# Mutating a minibinder against a bacterial leucine-rich repeat protein

A phenylalanine, large and hydrophobic, sits next to last in our target's chain, near a short strand and its flanking loops. The target is a leucine-rich repeat domain-containing protein from Bacteroides thetaiotaomicron, possibly just one domain of it, and the binder is a 69-residue miniprotein. Every structure here is predicted, and every outcome is inferred from those predictions rather than measured.

Target sequence: MDIPGSVTDLGKNTEVSTSQYEGWVFENCTNLSTITLHEGLKKLYVSTFSRCGVVSINIPTTVTDIPDYAFQECQNLERVTWHNGITQIGEAAFLRCRSLKAITIPTGVTVLRNNLFDECANLQYVTLHHNITEIQVRAFT

Starting binder: MKRKIYKYELVDSDGNVVDEVTAEEVSDKIVLISYGGKILHVEIPVDEYLEFLKKVFKKYKLVLVEVEE

Backbone model:
Amino acid sequence: MDIPGSVTDLGKNTEVSTSQYEGWVFENCTNLSTITLHEGLKKLYVSTFSRCGVVSINIPTTVTDIPDYAFQECQNLERVTWHNGITQIGEAAFLRCRSLKAITIPTGVTVLRNNLFDECANLQYVTLHHNITEIQVRAFT
Amino acid sequence: MKRKIYKYELVDSDGNVVDEVTAEEVSDKIVLISYGGKILHVEIPVDEYLEFLKKVFKKYKLVLVEVEE
């Protein structure tokens, strides 16, 4: 797996190799506004981008699981571009994404888990598909 | 097409009203559901949305309390 060549500032932790990443590489990178994830990326880990300063993120088609807390407190995140091959979105994956205004749930996701968009104060529109079977506690508080 | 707005209360096993959900029939294939202060845009046949709500909110009883035209 490759670190995106467009990454110019990861804050204080810019030297971490994603080939050795085990779930904490970009946590607290509040000054990181852009990151490119390449199609070779297979896996994100718990809290990969927690408290990250990214404005937008593009999820590669090779990633099918968004883990727990992956984008927790990404307060500048305005846009998530992803694909219908995603089958799992973890608990609180977008907790306190205060700049997120709209999102489309991948057609492969059937459960909206606990706290998924909790405290997303500006989120107004969520596009769902009819195969959703459960909306869990505080998914949209 | 005439659009109707249905308001349901979510009632728990103790008989308490704990939340509400509204459904607006936009077309034969699209229902807008208001829940938790969000608009949930669902592409679903208008004759199937109630079964969808019952499935999604299966912990509760849905009680129709209002219809607006």

Residues numbered 120 and above belong to the target, and all lower numbers to the binder. At the start, the binder's fourth strand pairs with the target's backbone from Gln124 to Leu128. Tyr35, Lys38 and Leu40 gather around that phenylalanine, Phe140, while the binder's helix lies against His130, Ile132, Thr133 and Ile135. Each step is compared with the baseline, the best design so far.

## Step 1: Glu43Asp

Glu43Asp is predicted to be helpful and enters the baseline. In the loop after the fourth strand, glutamate only grazes Leu128 and His130. Aspartate keeps the charge on a shorter side chain and makes no lasting contact in this model, but Lys55 gains a hydrogen bond to the backbone of Ile132. The benefit may be indirect.

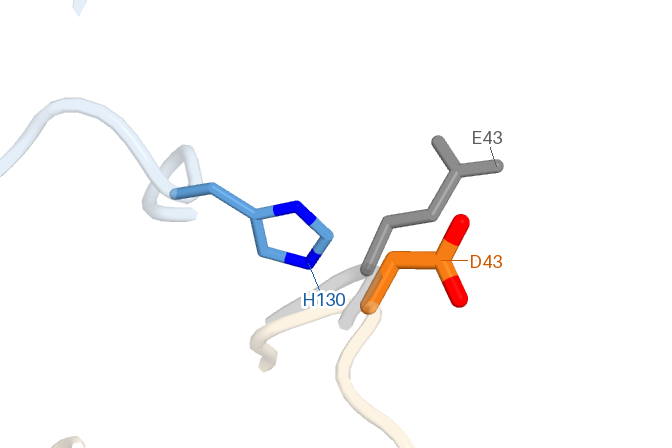
Glu43Asp near His130, with the old side chain in gray, the new one in orange and the target's residues in blue. Each close-up shows one of several predicted models, with close polar atoms joined by dashes; a bond that most other predictions lack is treated as absent in the text.

## Step 2: Tyr49Ser

Tyr49Ser is predicted to be harmless, with no gain, so the baseline stands. Neither residue at this helix position keeps contact with the target, which probably explains why losing a whole ring matters so little.

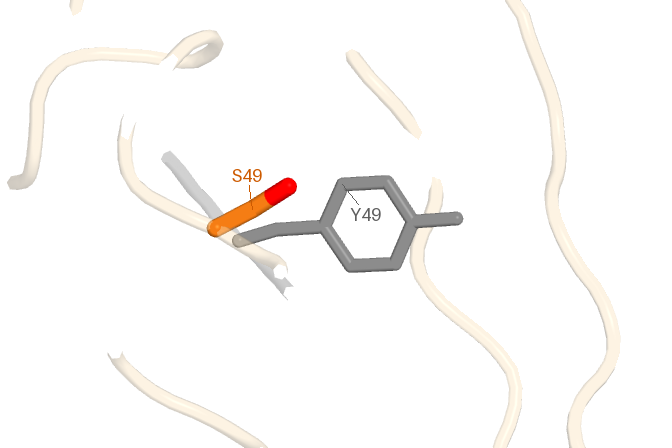
Tyr49Ser, with no target residue close enough to draw.

## Step 3: Lys38Val, His41Glu and Asp47Glu

Together, Lys38Val, His41Glu and Asp47Glu are predicted to be helpful, and all are carried forward. Valine gives up lysine's hydrogen bonds to the backbone of Cys120 and Leu123, keeps touching Leu123 and Phe140, and adds Val126. Its branched, nonpolar side chain suits both a strand and these neighbors.

Glu41 preserves the backbone pairing with Val126 and Leu128, and helix position 47 stays off the target. Asp43 gains a hydrogen bond to the His130 backbone. This step alone cannot assign the credit.

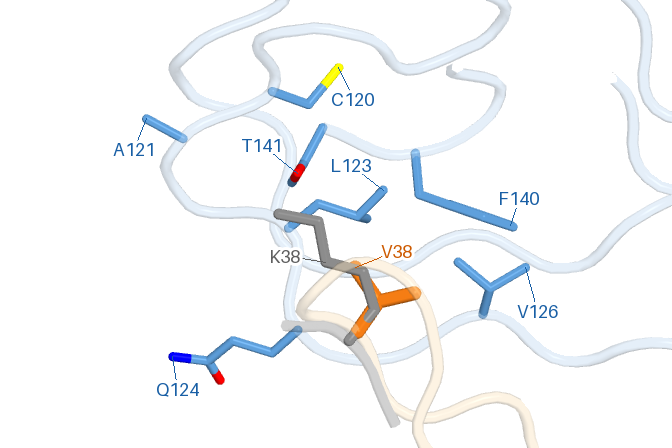
Lys38Val among target residues including Cys120, Leu123, Val126 and Phe140.

## Step 4: Leu40Phe

For Leu40Phe, the predicted effect is very harmful, and leucine stays. From the middle of the pairing strand, leucine nestles against Val126, Leu128 and Phe140. With phenylalanine, no reliable complex is predicted. Both are hydrophobic, so the likely problem is fitting a larger, rigid ring into this space.

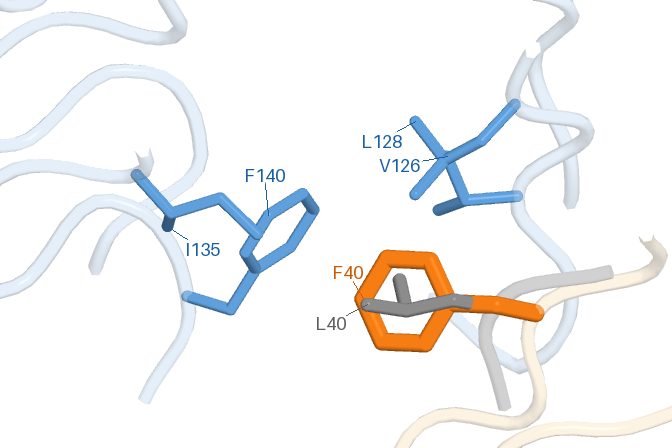
Leu40Phe beside Val126, Leu128, Ile135 and Phe140.

## Step 5: Glu41Leu

Glu41Leu is predicted to be helpful, giving a new baseline. Both residues pair with Val126 and Leu128 through the backbone, but leucine also rests against Tyr125 and Thr127. Side chains alternate along a strand, so position 41 faces away from Leu40, and covering the tyrosine ring on this other face plausibly accounts for the gain.

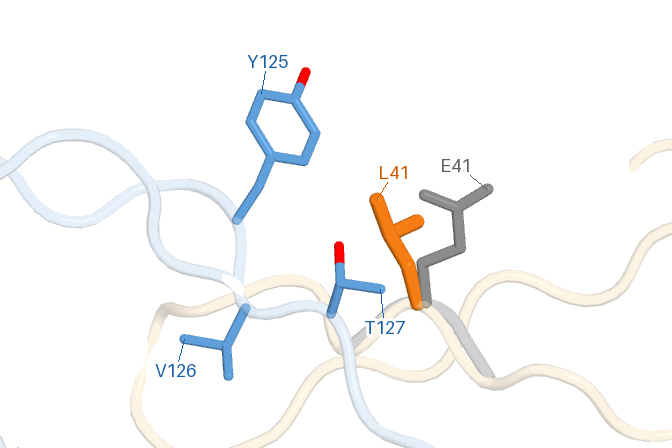
Glu41Leu next to Tyr125, Val126 and Thr127.

## Step 6: Val38Lys

Val38Lys is predicted to be strongly harmful and is dropped. Lysine recovers its hydrogen bonds to the Cys120 and Leu123 backbone but lacks valine's contacts with Tyr125 and Val126. Leu41 also leaves Tyr125 and Phe57 leaves Ile135, although Leu40 and Phe52 gain contacts. This reversal isolates position 38 and suggests that close nonpolar packing is worth more here than those hydrogen bonds.

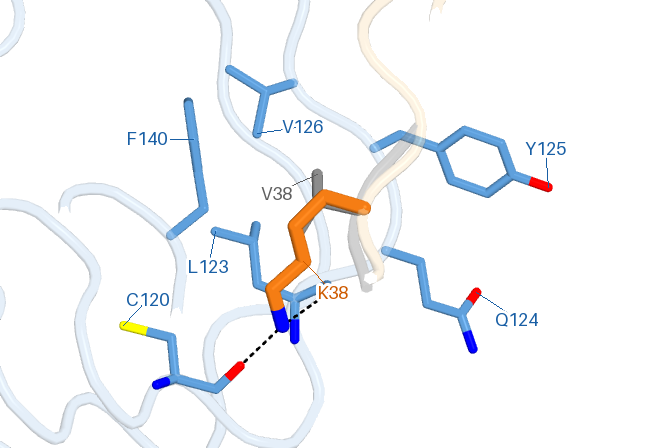
Val38Lys with Cys120, Leu123, Tyr125, Val126 and Phe140.

## Step 7: Gly36Lys

Gly36Lys joins the baseline, as it is predicted to be helpful. Glycine, in the loop before the fourth strand, hardly reaches Phe140 and Thr141. Lysine lies against both and hydrogen-bonds to the Thr141 backbone. A long hydrocarbon stem with a charged tip seems well matched to a ring beside the polar end of a chain.

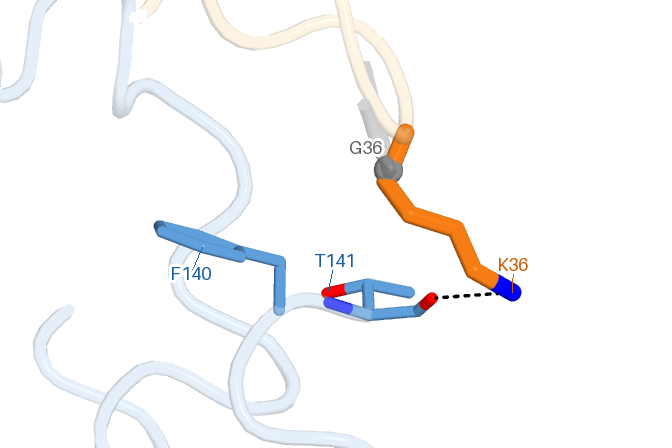
Gly36Lys beside Phe140 and Thr141.

## Step 8: Val38Ala

The prediction for Val38Ala is very harmful, so valine remains. Alanine retains Phe140 but loses Leu123, Tyr125 and Val126. Lys36 also slips off Thr141 and Val42 off Leu128, while Phe52 gains His130. Being nonpolar is apparently not enough, since a lone methyl group cannot span this patch.

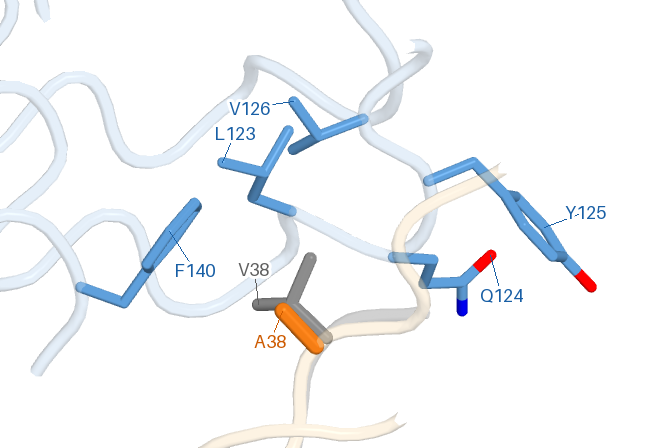
Val38Ala facing Leu123, Tyr125, Val126 and Phe140.

## Step 9: Val38Lys

With Lys36 now present, Val38Lys is predicted to be harmful and is not kept. Lysine again hydrogen-bonds to the Cys120 and Leu123 backbone, but of valine's packing partners it retains only Phe140. Lys36 loses Thr141 and Val42 loses Leu128. New contacts from Leu40 and Phe52 apparently do not compensate.

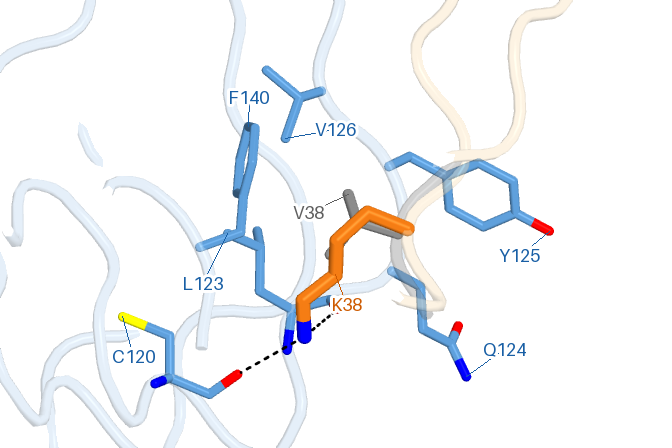
Val38Lys near Cys120, Leu123, Tyr125, Val126 and Phe140.

## Step 10: Phe57Gly

Phe57Gly is predicted to be severely harmful, leaving the baseline unchanged. Phenylalanine sits at the end of the helix against Ile135, and with glycine the complex cannot be modelled with confidence. Glycine removes a hydrophobic contact and also favors helices poorly, so either effect could be responsible.

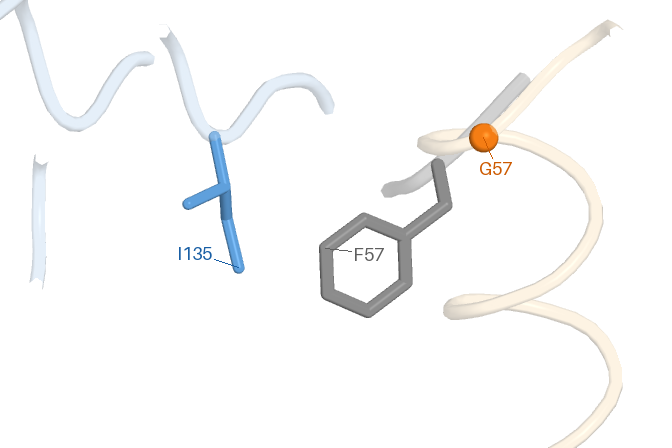
Phe57Gly next to Ile135.

## Step 11: Tyr6Phe

Tyr6Phe comes out as harmless in the prediction and is not adopted. It removes a hydroxyl from the first strand, where neither ring has a stable contact with the target.

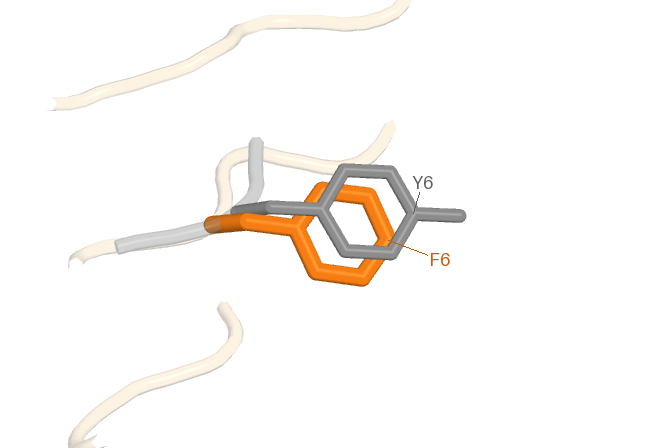
Tyr6Phe, with no target residue within drawing range.

## Step 12: Tyr35Asp

Tyr35Asp is predicted to be highly harmful, and tyrosine is retained. Its ring, on the third strand, leans on Phe140, whereas the short, charged aspartate makes no lasting contact. Lys36 and Val38 lose Phe140 too, and Lys36 loses its hydrogen bond to Thr141. Tyrosine thus appears to hold a whole cluster together.

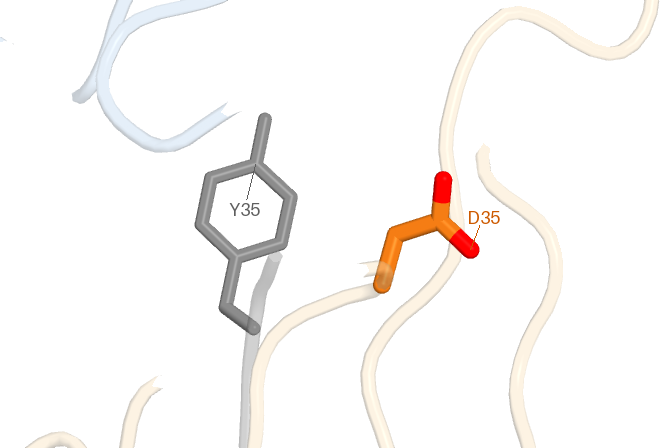
Tyr35Asp, with the old binder laid onto the new pose and no target residue near enough to draw.

## Step 13: Val38Asn, Asp43Thr and Val56Asn

As a set, Val38Asn, Asp43Thr and Val56Asn are predicted to be very harmful and are discarded. No dependable pose emerges. In the baseline, Val38 fills its nonpolar patch, and Asp43 by now hydrogen-bonds to His129 and His130. Val56, on the helix, touches Ile132, Thr133 and Ile135 and shares a backbone hydrogen bond with Ile135. Polar amides are plausible misfits at both valine sites, and threonine lacks aspartate's charge, but we cannot separate their effects.

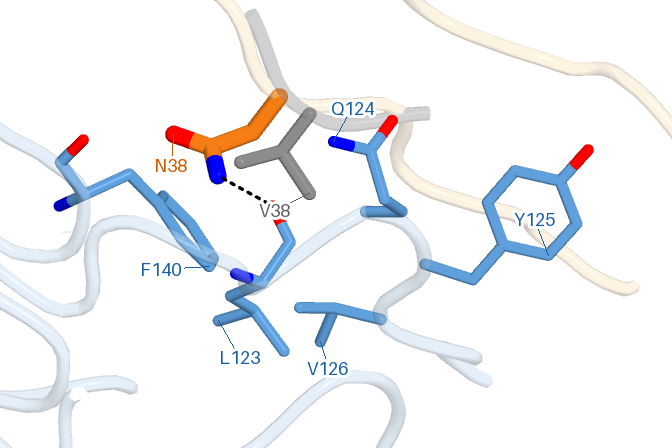
Val38Asn among Leu123, Tyr125, Val126 and Phe140.

## Step 14: Val38Lys, Leu41Glu and Lys55Arg

Combining Val38Lys, Leu41Glu and Lys55Arg is predicted to be harmful, so none is kept. Lys38 again trades Tyr125 and Val126 for hydrogen bonds to the target's backbone, and Glu41 gives up Tyr125 and Thr127. Arg55 reproduces lysine's contact with Thr133 and its hydrogen bonds to the His130 and Ile132 backbone. Asp43 and Val56 also lose some contacts. Earlier steps make positions 38 and 41 the likelier causes.

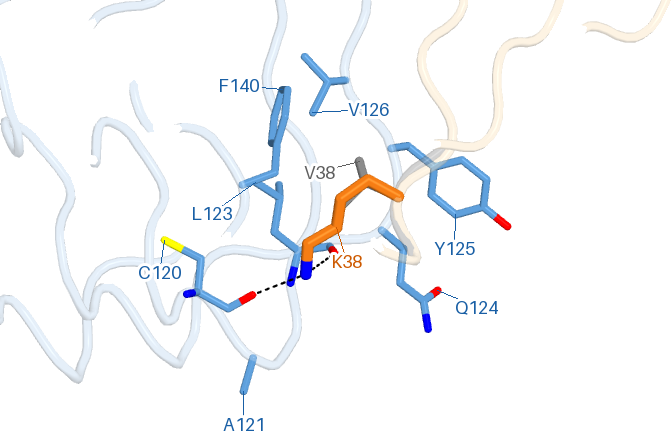
Val38Lys with nearby Cys120, Leu123, Tyr125, Val126 and Phe140.

## Step 15: Glu25Gln, Leu41Glu and Lys55Arg

Glu25Gln, Leu41Glu and Lys55Arg are together predicted to be harmless, and the baseline holds. Position 25, on the second strand, stays off the target, and Arg55 again mimics lysine. Glu41 loses Tyr125 and Thr127, Val38 loses Tyr125, and Lys36 loses Thr141. Meanwhile Val42, Asp43 and Phe52 gain contacts with His130, which may offset the losses. Leucine's advantage at position 41 therefore seems to depend on context, and the comparison with step 14 points toward Lys38 as the main liability there.

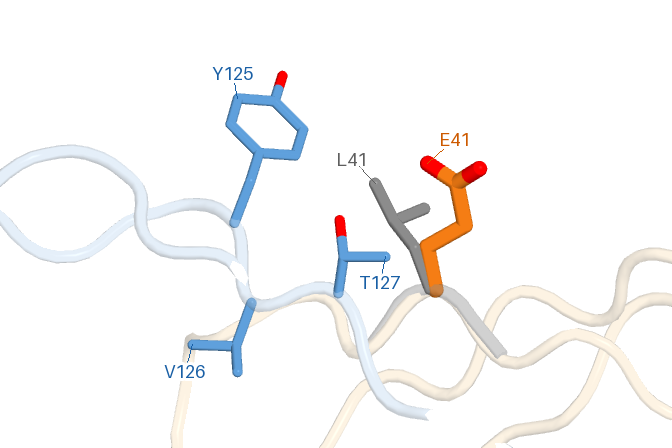
Leu41Glu beside Tyr125, Val126 and Thr127.

## Step 16: Ile39Ser, Leu40Phe and Phe52Ser

The combination of Ile39Ser, Leu40Phe and Phe52Ser is predicted to be strongly harmful and is set aside. The model finds no convincing placement for the binder. In the baseline, Ile39 pairs with Gln124 and Val126 and covers Tyr125, Leu40 meets Leu128 and Phe140, and Phe52 meets Ile132. The serines remove hydrophobic surface, but Leu40Phe alone already loses the pose, so their own cost is unknown.

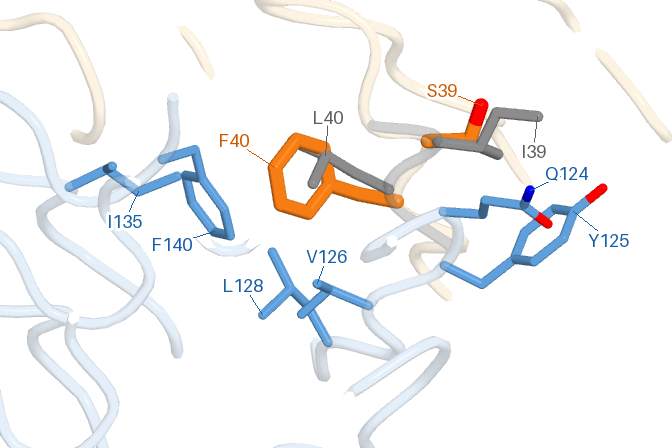
Ile39Ser and Leu40Phe with Gln124, Tyr125, Val126, Leu128, Ile135 and Phe140.

## Step 17: Ile44Arg

Ile44Arg is predicted to be harmful, so isoleucine stays. Both side chains touch His130 from the loop, so that contact does not explain the result. Elsewhere, Phe52 gains Leu128, but Val42 loses it, Lys36 loses packing with Thr141, and Val56 loses its backbone bond to Ile135. The long, charged arginine may shift how the binder sits.

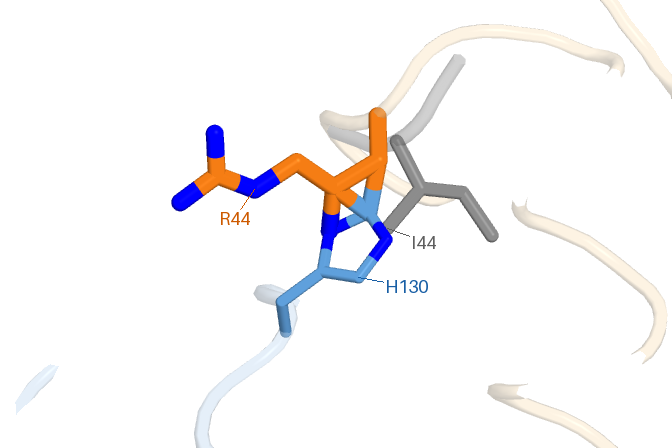
Ile44Arg against His130.

## Step 18: Phe52Val

For Phe52Val we again have a very harmful prediction, and the baseline is kept. Phenylalanine reaches from the helix to Ile132, while valine only brushes His130 and Ile132. Farther away, Lys36 loses Thr141 and Val38 loses Leu123. Valine is probably too short to bridge the gap, and it is also less suited to a helix.

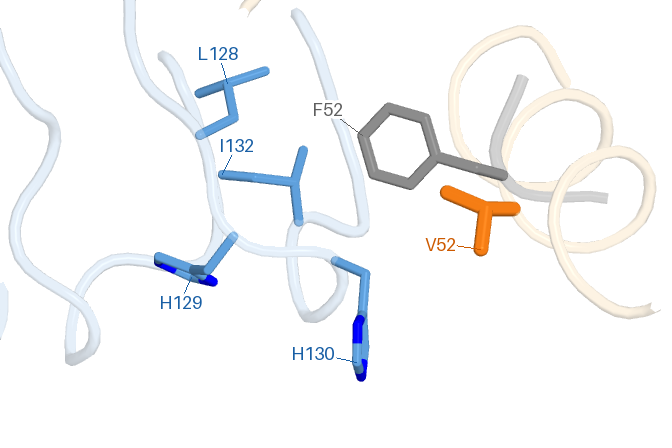
Phe52Val near Leu128, His129, His130 and Ile132.

## Step 19: Lys58Glu

Lys58Glu is predicted to be harmless and is not carried forward. In the loop after the helix, lysine just skims Thr133 and glutamate keeps no contact. Even a charge reversal seems tolerated at this edge.

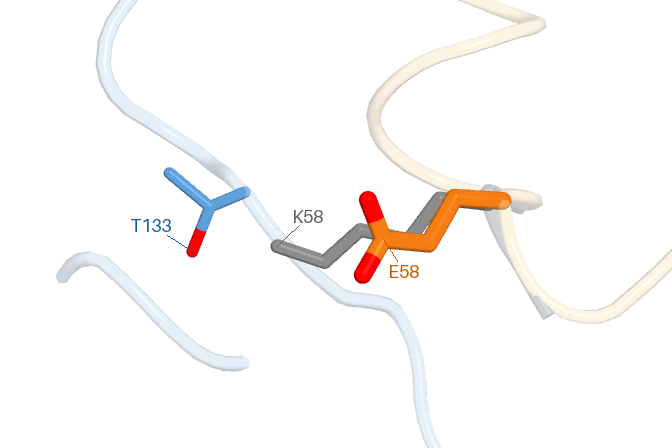
Lys58Glu near Thr133.

## The resulting design

The best design is the baseline from step 7, which differs from the start by Gly36Lys, Lys38Val, His41Leu, Glu43Asp and Asp47Glu. It is predicted to be far better than the start, with a confidently modelled interface.

Final binder: MKRKIYKYELVDSDGNVVDEVTAEEVSDKIVLISYKGVILLVDIPVEEYLEFLKKVFKKYKLVLVEVEE

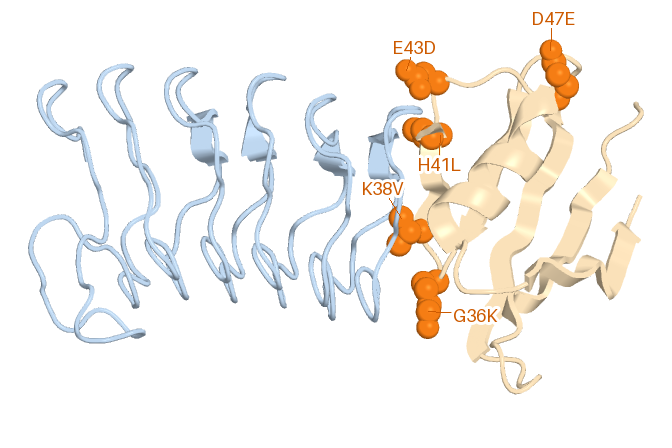
The whole final complex, with the target in pale blue, the binder in pale orange and the side chains that differ from the start as orange spheres.

## What this target wants

The predictions favor a binder strand that pairs with the target's backbone from Gln124 to Leu128 and carries well-fitted nonpolar side chains. Position 38 prefers valine to lysine or alanine, and position 40 prefers leucine to phenylalanine. On the other face, Ile39 and Leu41 cover Tyr125, although glutamate at 41 is tolerated in one combination.

Around Phe140, the models favor an aromatic ring at 35 and a lysine at 36 that reaches Thr141. Near His129 and His130, they favor a short acid at 43 and isoleucine over arginine at 44. The helix presents Phe52, Val56 and Phe57 to Ile132 and Ile135, while lysine or arginine at 55 supplies hydrogen bonds to the target's backbone.

The mutations tried at peripheral positions 6, 49 and 58 make little predicted difference. The changes to avoid, by these predictions, are shrinking the hydrophobic anchors, crowding position 40 and putting charge in place of nonpolar packing at 35, 38 or 44.